# Nanobody replacements against a RiboL-PSP-HEPN domain-containing protein

The starting design was a 124-residue nanobody set against a RiboL-PSP-HEPN domain-containing protein from Gammaproteobacteria.

Target, possibly a single domain: MILKLSNYHSVLYCATDPNRPIEKEAIAKGIELNVDDLKLAKILKECDKHLQRINEAYSDMTAFMLLTSDKYENLSKDEVQALDQYLFRFTKLQDAMGEKLFKALLGKFAENTDRLSFLDVIKKLEKYIALDIANEWHDLRKIRNQLAHEYEDDPIGMANSINLIYAKKAVIGSIYLAIKTKCDEIFSV

Starting nanobody: QVQLVESGGGLVQAGDSLRVSCAGSGFEFDFYAMGWFRQAPGKEREFVASIRTSGSTNYADSVRGRFTISRDNAESMMYLQMNSLKPEDTAVYYCAAGPEFARSLGRPEDYTYWGQGTQVTVSS

Co-folded model of the target and the binder:
């Protein structure tokens, strides 16, 4: 294993304003910027925001989940808004992790990811950080894809798919935070 | 700030039962695997039990059948019910939190956050 020491921890954790660009806060605090560390810190900051919004939306949903097909068809405006935020942020977190985070982490181990399949990226990552996430990640992808293919005139199917992704809040959050925690343990200087 | 606070330790007689608790704060409790470790004087910290967010449990052989680990994710609490206590169970008991999908939960290195411990003393 080729381990690259990293300043991403300093870059990531210097930020006190979630709406301010992370590089501006790092520069103001005299933290040295490295392209790979900045890239990783930006991805983690993005993922943190998505997870925060997932948790907020989830909290707004507990009063009316789980859905029956009848309840799905009769959601109030505020209930639809909470549901849409949850689904949007869940999808965004999943995409940021799968398309950006996993590959950026493999880069820290000096892996070239350009020709790796998605499964190969996950399997290599598991070896470096000693996590067993591949099966759960695959299940998350199946559930998201099922929701994306539901017909709008099938309220039973829609309610069931929404209930599945609602039930997976702890799973996606646990995967992300396990990875972030391992990054902090392995790469902190 | 992450905090794990144990409570419920004390002095009991051999054969008695005792329940220790761990309150978690400053993190999303239901995203973490939890564990109990113990350390007797002059010995290394040893694994007692672990519980994943799903409720899946694992126990050290020395406590299997006598101890029961549980968690309440809604209240951010973990528990260890200790039955049929023996003098050999005398130790400081530590609550720990670690990555849910860690390949192993049986070693102290598998955990990220630790409590300060609660003393359990079992007299003959």
């Amino acid at each position: 294993m080729i381990l690259k020491l990293s300043n991403y921890h300093s870059v990531l954790y210097c930020a006190t304003d979630p709406n301010r660009p992370i590089e501006k806060e790092a520069i103001a605090k005299g933290i040295e910027l490295n392209v790979d560390d900045l890239k990783l810190a930006k991805i983690l900051k993005e993922c943190d925001k998505h997870l925060q919004r997932i948790n907020e939306a989830y909290s707004d949903m507990t009063a009316f989940m789980l859905l029956t097909s009848d309840k799905y068809e009769n959601l109030s405006k505020d209930e639809v808004q909470a549901l849409d935020q949850y689904l949007f942020r869940f999808t965004k977190l999943q995409d940021a992790m799968g398309e950006k985070l996993f590959k950026a982490l493999l880069g820290k181990f000096a892996e070239n990811t350009d020709r790796l399949s998605f499964l190969d990226v996950i399997k290599k990552l598991e070896k470096y950080i000693a996590l067993d996430i591949a099966n759960e990640w695959h299940d998350l992808r199946k559930i998201r894809n099922q929701l994306a293919h539901e017909y709008e005139d099938d309220p039973i199917g829609m309610a069931n798919s929404i209930n599945l992704i609602y039930a997976k809040k702890a799973v996606i959050g646990s995967i992300y935070l396990a990875i972030k925690t391992k990054c902090d343990e392995i790469f902190s200087v | 700030q992450v905090q794990l606070v144990e409570s419920g330790g004390g002095l009991v007689q051999a054969g008695d039962s005792l329940r220790v608790s761990c309150a978690g704060s400053g993190f999303e409790f239901d995203f973490y695997a939890m564990g109990w470790f113990r350390q007797a004087p002059g010995k290394e910290r040893e694994f007692v039990a672990s519980i994943r967010t799903s409720g899946s449990t694992n126990y050290a052989d020395s406590v299997r059948g006598r101890f029961t680990i549980s968690r309440d994710n809604a209240e951010s609490m973990m528990y260890l019910q200790m039955n049929s206590l023996k003098p050999e169970d005398t130790a400081v008991y530590y609550c720990a939190a670690g990555p849910e999908f860690a390949r192993s939960l049986g070693r102290p290195e598998d955990y990220t956050y630790w409590g300060q411990g609660t003393q359990v003393t079992v007299s003959s």

Residues are numbered sequentially along each chain, without an antibody numbering scheme. All structures and outcomes were computed, and none was tested experimentally.

In CDR1, the nanobody's F31 lay against target L51 and helical residues K169, A170, G173, S174 and L177, while its D30 formed a salt bridge with K169. In CDR3, F101 contacted target I133, E136, S174 and I175, and R103 reached the target loop around A130 and D132. Each design was compared with the parent sequence, the best one up to that point.

## Y32N+F101V

Y32N+F101V ranked lower than the parent sequence. The nanobody's Y32 had only grazed target L177, whereas F101 had nestled against I133 and I175. Valine may have been too short to fill that space, but the design had no reliable pose to inspect.

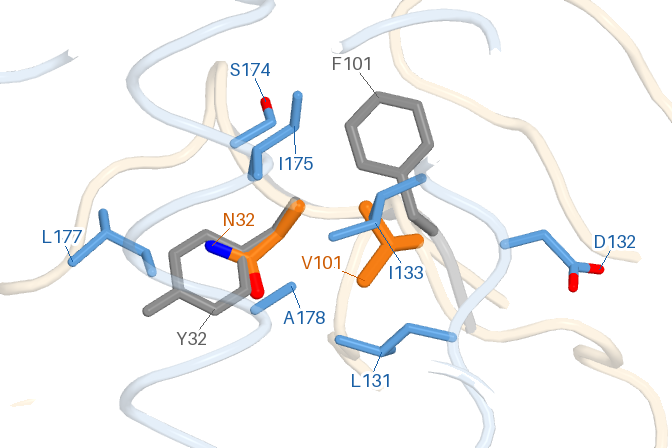
Y32N+F101V laid onto the earlier pose near target I133, I175 and L177, with old side chains gray, new ones orange and target residues blue. Throughout, dashed lines are the polar contacts of just the one model drawn; the discussion ignores those that don't recur across predictions.

## F31V+E100D

F31V+E100D was predicted to diminish binding. Both replacements shortened a contacting side chain: F31 had spanned target L51 to L177, and E100 had rested on target S174. The model could not place the resulting nanobody with confidence.

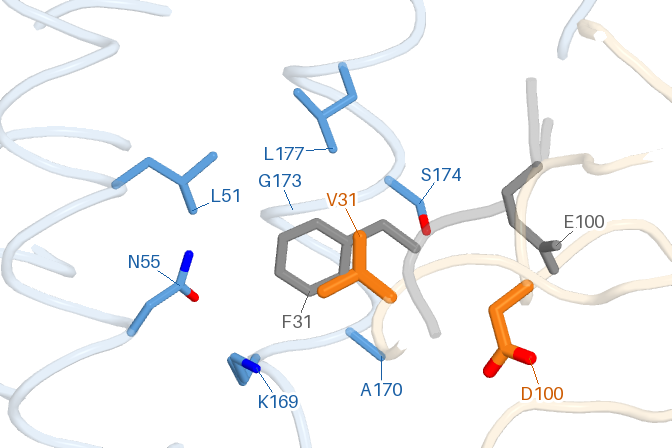
F31V+E100D beside target L51, S174 and L177.

## F101H+R103N

The prediction for F101H+R103N was a less stable complex. Histidine offered a smaller, more polar ring beside target I133 and I175, and asparagine lacked the charge for R103's salt bridge with target D132. Either could have contributed to the uncertain pose.

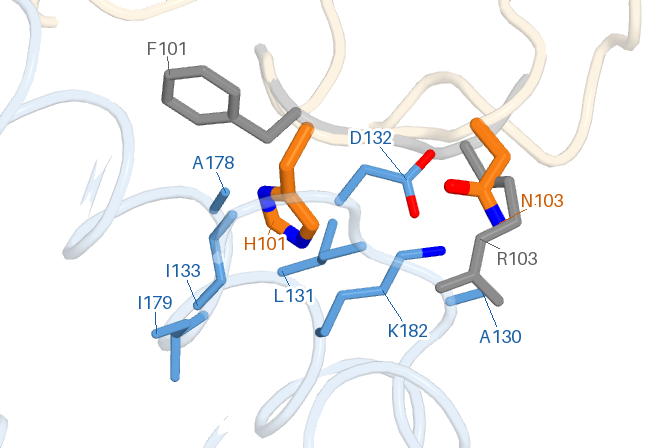
F101H+R103N superimposed on the earlier pose near target A130, D132 and I133.

## F31V+T112S

F31V+T112S was expected to reduce affinity, and no dependable pose emerged. The nanobody's T112 had scarcely reached target T181. With F31V now shared by two lower-ranked designs, loss of the broad ring contact seemed the likelier cause.

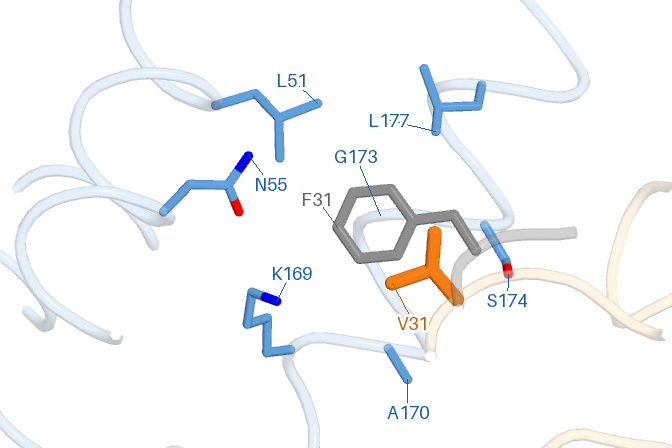
F31V near target L51, G173 and L177.

## D30E+F31K

D30E+F31K was predicted to be damaging. Position 30 kept its negative charge, but lysine replaced a flat ring with a flexible, positive chain near target K169. Poorer packing or repulsion was plausible, though the pose was too uncertain to tell.

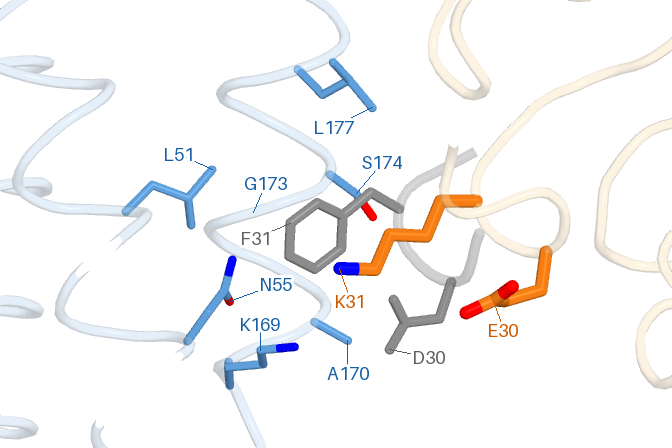
D30E+F31K beside target K169, A170 and S174.

## F31Y+F101Q

F31Y+F101Q ranked higher and became the parent sequence. Y31 kept the ring's packing and gained a hydrogen bond to target N55, while the backbone bond to S174 disappeared. Q101 preserved the backbone pairing with target D132 and added hydrogen bonds to E136 and S174.

Both sites apparently suited side chains that could pack and also satisfy polar neighbours, although their contributions could not be separated.

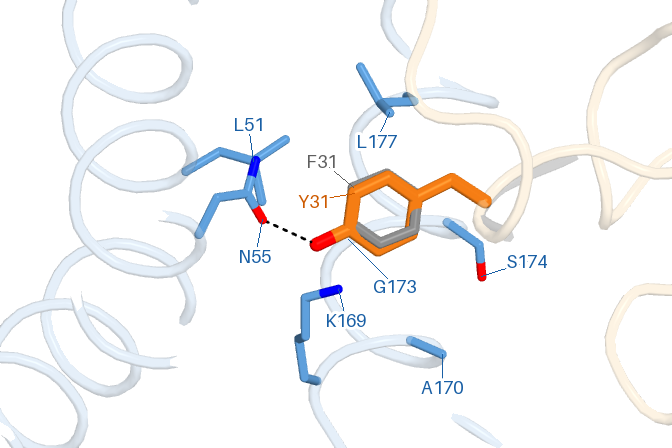
F31Y among target L51, N55 and S174.

## Y31V+T112N

Y31V+T112N was predicted to destabilize the complex severely, leaving no credible pose. Valine could reproduce neither the ring's coverage nor its hydrogen bond to target N55. T112 had only brushed target T181 and E185, so suspicion again fell on position 31.

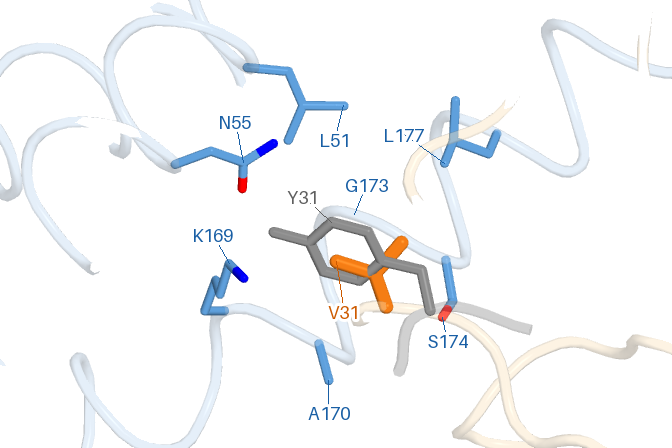
Y31V near target L51, N55 and L177.

## Q101F+A102G

Q101F+A102G ranked far below the parent sequence, and its placement was unresolved. Restoring phenylalanine removed the amide suited to target E136 and S174. A102 had made little contact with target L131, but glycine may have loosened CDR3, so the reversal alone could not be blamed.

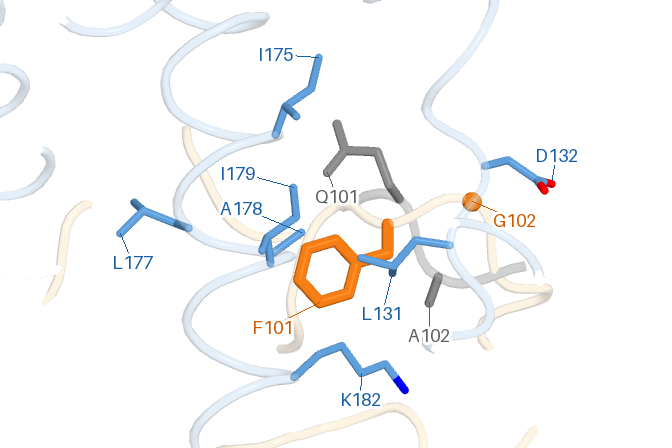
Q101F+A102G overlaid on the earlier pose near target L131, D132 and I175.

## T53F+T112I

T53F+T112I was predicted to boost binding greatly and was carried forward. In CDR2, T53 had lacked a steady contact, whereas F53 reached target A170. I112 turned a glancing contact with target T181 into packing. Elsewhere, the nanobody's E28 gained a salt bridge with target K169, and Y31 settled against N55.

Added nonpolar surface at the edges may have seated the whole nanobody better.

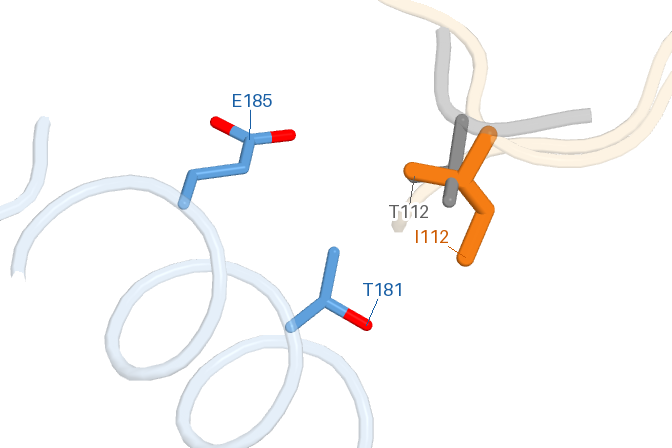
T112I beside target T181 and E185.

## Y31E+Y32V

A steep fall in affinity was expected for Y31E+Y32V. It removed both Y31, with its extensive contacts, and Y32, which now leaned on target L177. No pose was trustworthy, but charged glutamate seemed a poor match for the nonpolar surface of target L51, A170 and L177.

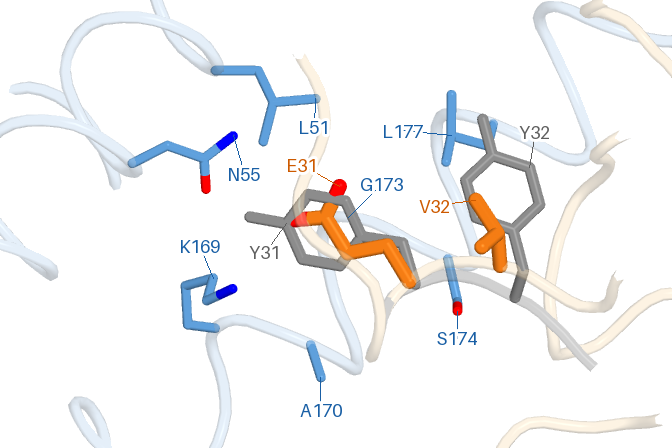
Y31E+Y32V near target L51, N55 and L177.

## P99I+R103L

P99I+R103L was predicted to be tolerated, ranking about level with the parent sequence, which was retained. I99 touched target A178 and T181 as proline had. L103 still lay along target A130, L131 and D132 but lost the salt bridge, and Q101 lost its hydrogen bond to target E136.

Neither polar contact appeared indispensable here, perhaps because nonpolar packing compensated.

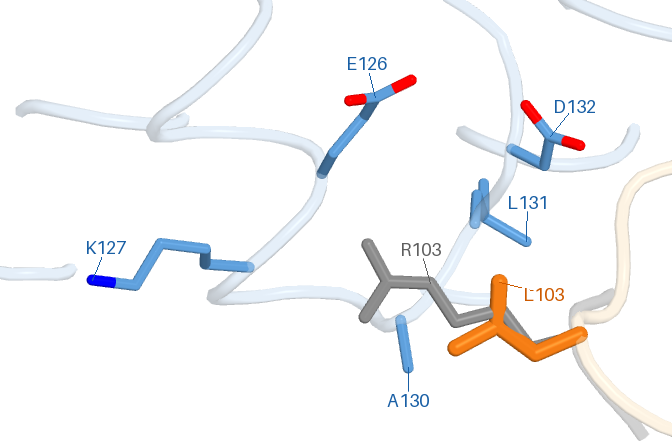
R103L alongside target A130, L131 and D132.

## Q101M+I112L

Q101M+I112L ranked much lower. L112 still met target T181, and M101 packed against target I133, V171 and I175, but glutamine's hydrogen bonds to E136 and S174 and the backbone pairing with D132 were gone. The nanobody's R103 also lost target D132, and its Y32 left L177.

The pattern suggested that packing at 101 could not replace the hydrogen-bond network, although I112L may have contributed.

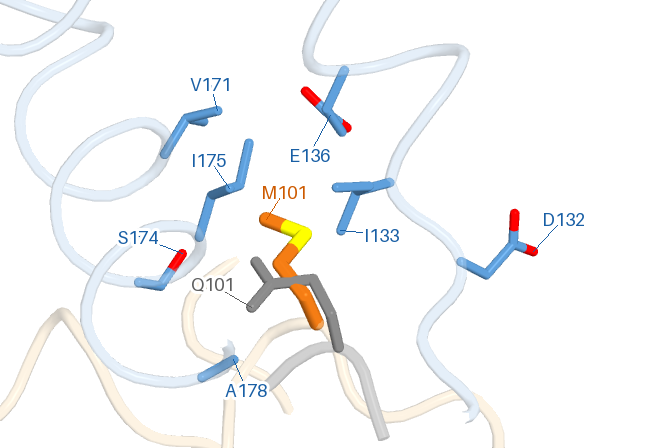
Q101M among target I133, E136, V171 and S174.

## F53H+Q101G

F53H+Q101G was predicted to be highly damaging and could not be positioned reliably. Histidine made the ring facing target A170 more polar. Glycine removed the entire side chain that had linked target E136 and S174, probably the heavier loss.

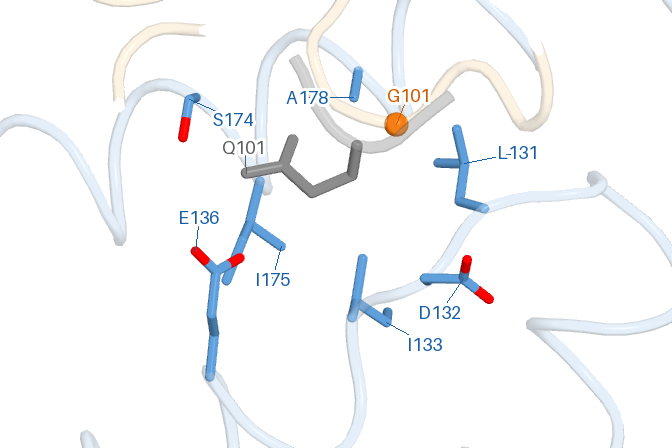
Q101G mapped onto the earlier pose near target D132, E136 and S174.

## E100M+I112V

E100M+I112V was expected to enhance affinity and became the new parent sequence. M100 packed against target S174 as glutamate had, and V112 kept the contact with target T181, while the nanobody's D30 lost its salt bridge to K169.

The contacts did not explain the gain. One possibility was that a neutral side chain at 100 cost less to shield from water.

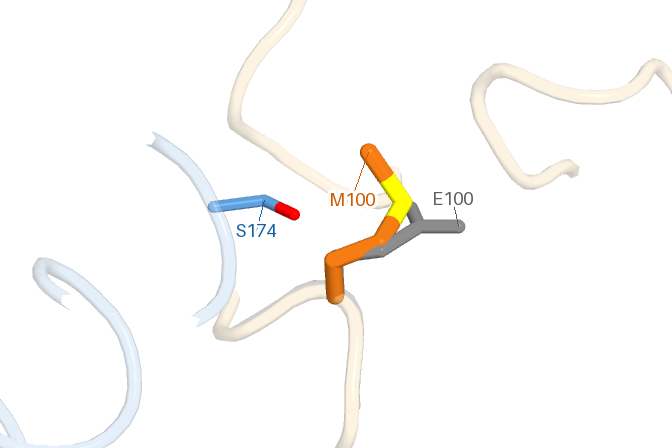
E100M next to target S174.

## E28H+Y31T

E28H+Y31T was predicted to diminish binding sharply, with no convincing pose. E28 had touched target N55 and paired with K169, a charge match histidine could not supply. Threonine kept a hydroxyl at 31 but probably lacked tyrosine's reach and breadth.

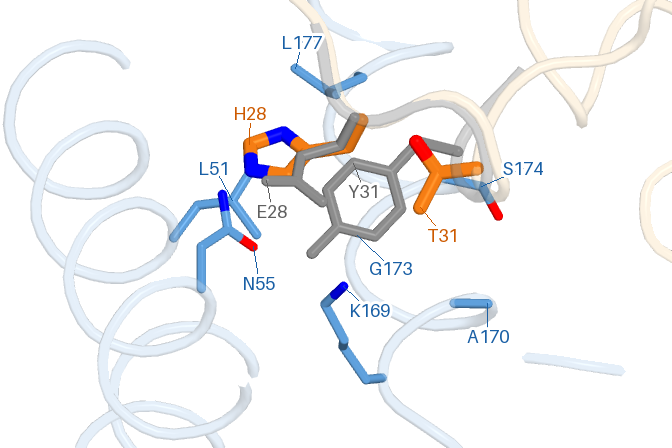
E28H+Y31T laid over the earlier pose near target L51, N55 and K169.

## Q101T+R103Y

Q101T+R103Y fell far down the ranking, and its pose was indeterminate. Threonine was probably too short to span target E136 and S174. Tyrosine put a rigid ring where R103 had hydrogen-bonded to the backbone of target E126 and A130 and paired with D132.

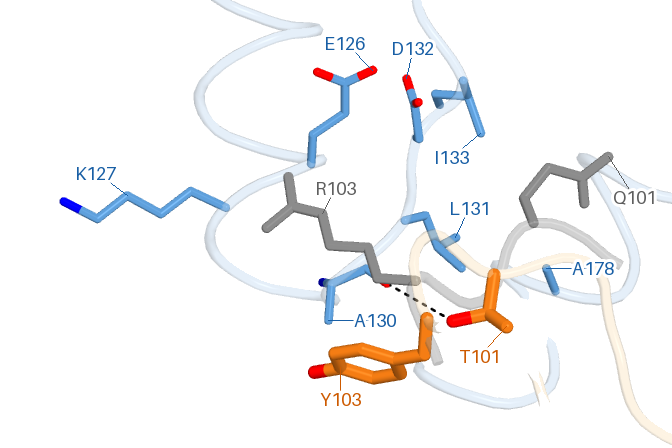
Q101T+R103Y near target E126, A130, D132 and I133.

## Y31E+R103M

Y31E+R103M was predicted to destabilize the complex strongly. Methionine gave up the charge pairing with target D132, but so had leucine in a tolerated design. That pointed to the loss of Y31's ring, though no secure pose was available to support the inference.

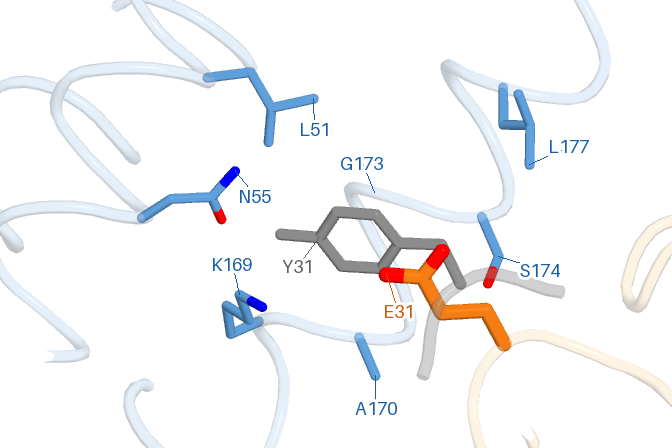
Y31E near target L51, N55 and K169.

## F53G+E109D

F53G+E109D ranked about the same as the parent sequence, which stayed in place. Glycine abandoned the contact with target A170, D109 skimmed target E185 as glutamate had, and the nanobody's D30 regained its salt bridge to K169. The ring at 53 thus looked dispensable in this setting, despite having arrived with a large gain.

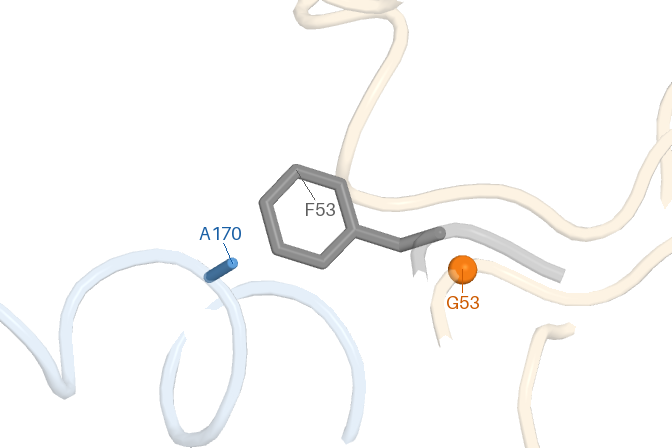
F53G opposite target A170.

## The final design

The best design carried F31Y, T53F, E100M, F101Q and T112V. It ranked far higher than the start, with a confidently predicted interface.

Final nanobody: QVQLVESGGGLVQAGDSLRVSCAGSGFEFDYYAMGWFRQAPGKEREFVASIRFSGSTNYADSVRGRFTISRDNAESMMYLQMNSLKPEDTAVYYCAAGPMQARSLGRPEDYVYWGQGTQVTVSS

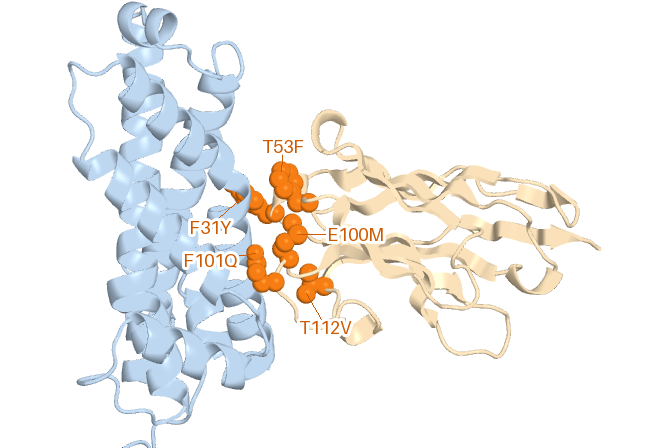
The final complex, with the target pale blue, the nanobody pale orange and side chains that differ from the start as orange spheres.

## What the target wants from a binder

The predictions favored two anchors, though every inference came from paired replacements. One was an aromatic ring at nanobody position 31, covering target L51 and the helix face from K169 to L177, with tyrosine also hydrogen-bonding to N55. The other was glutamine at 101, bonding to target E136 and S174 while its backbone paired with D132.

Around these, the highest-ranked design used E28 against target K169, Y32 against L177, methionine at 100 against S174 and valine at 112 against T181. Position 103 lay along the target's A130 to D132 loop, where arginine or leucine served. Position 99 accepted proline or isoleucine, and position 53 accepted even glycine.

The predictions argued most consistently against small or charged residues at 31, and against shortening Q101 or exchanging its amide for a purely nonpolar group.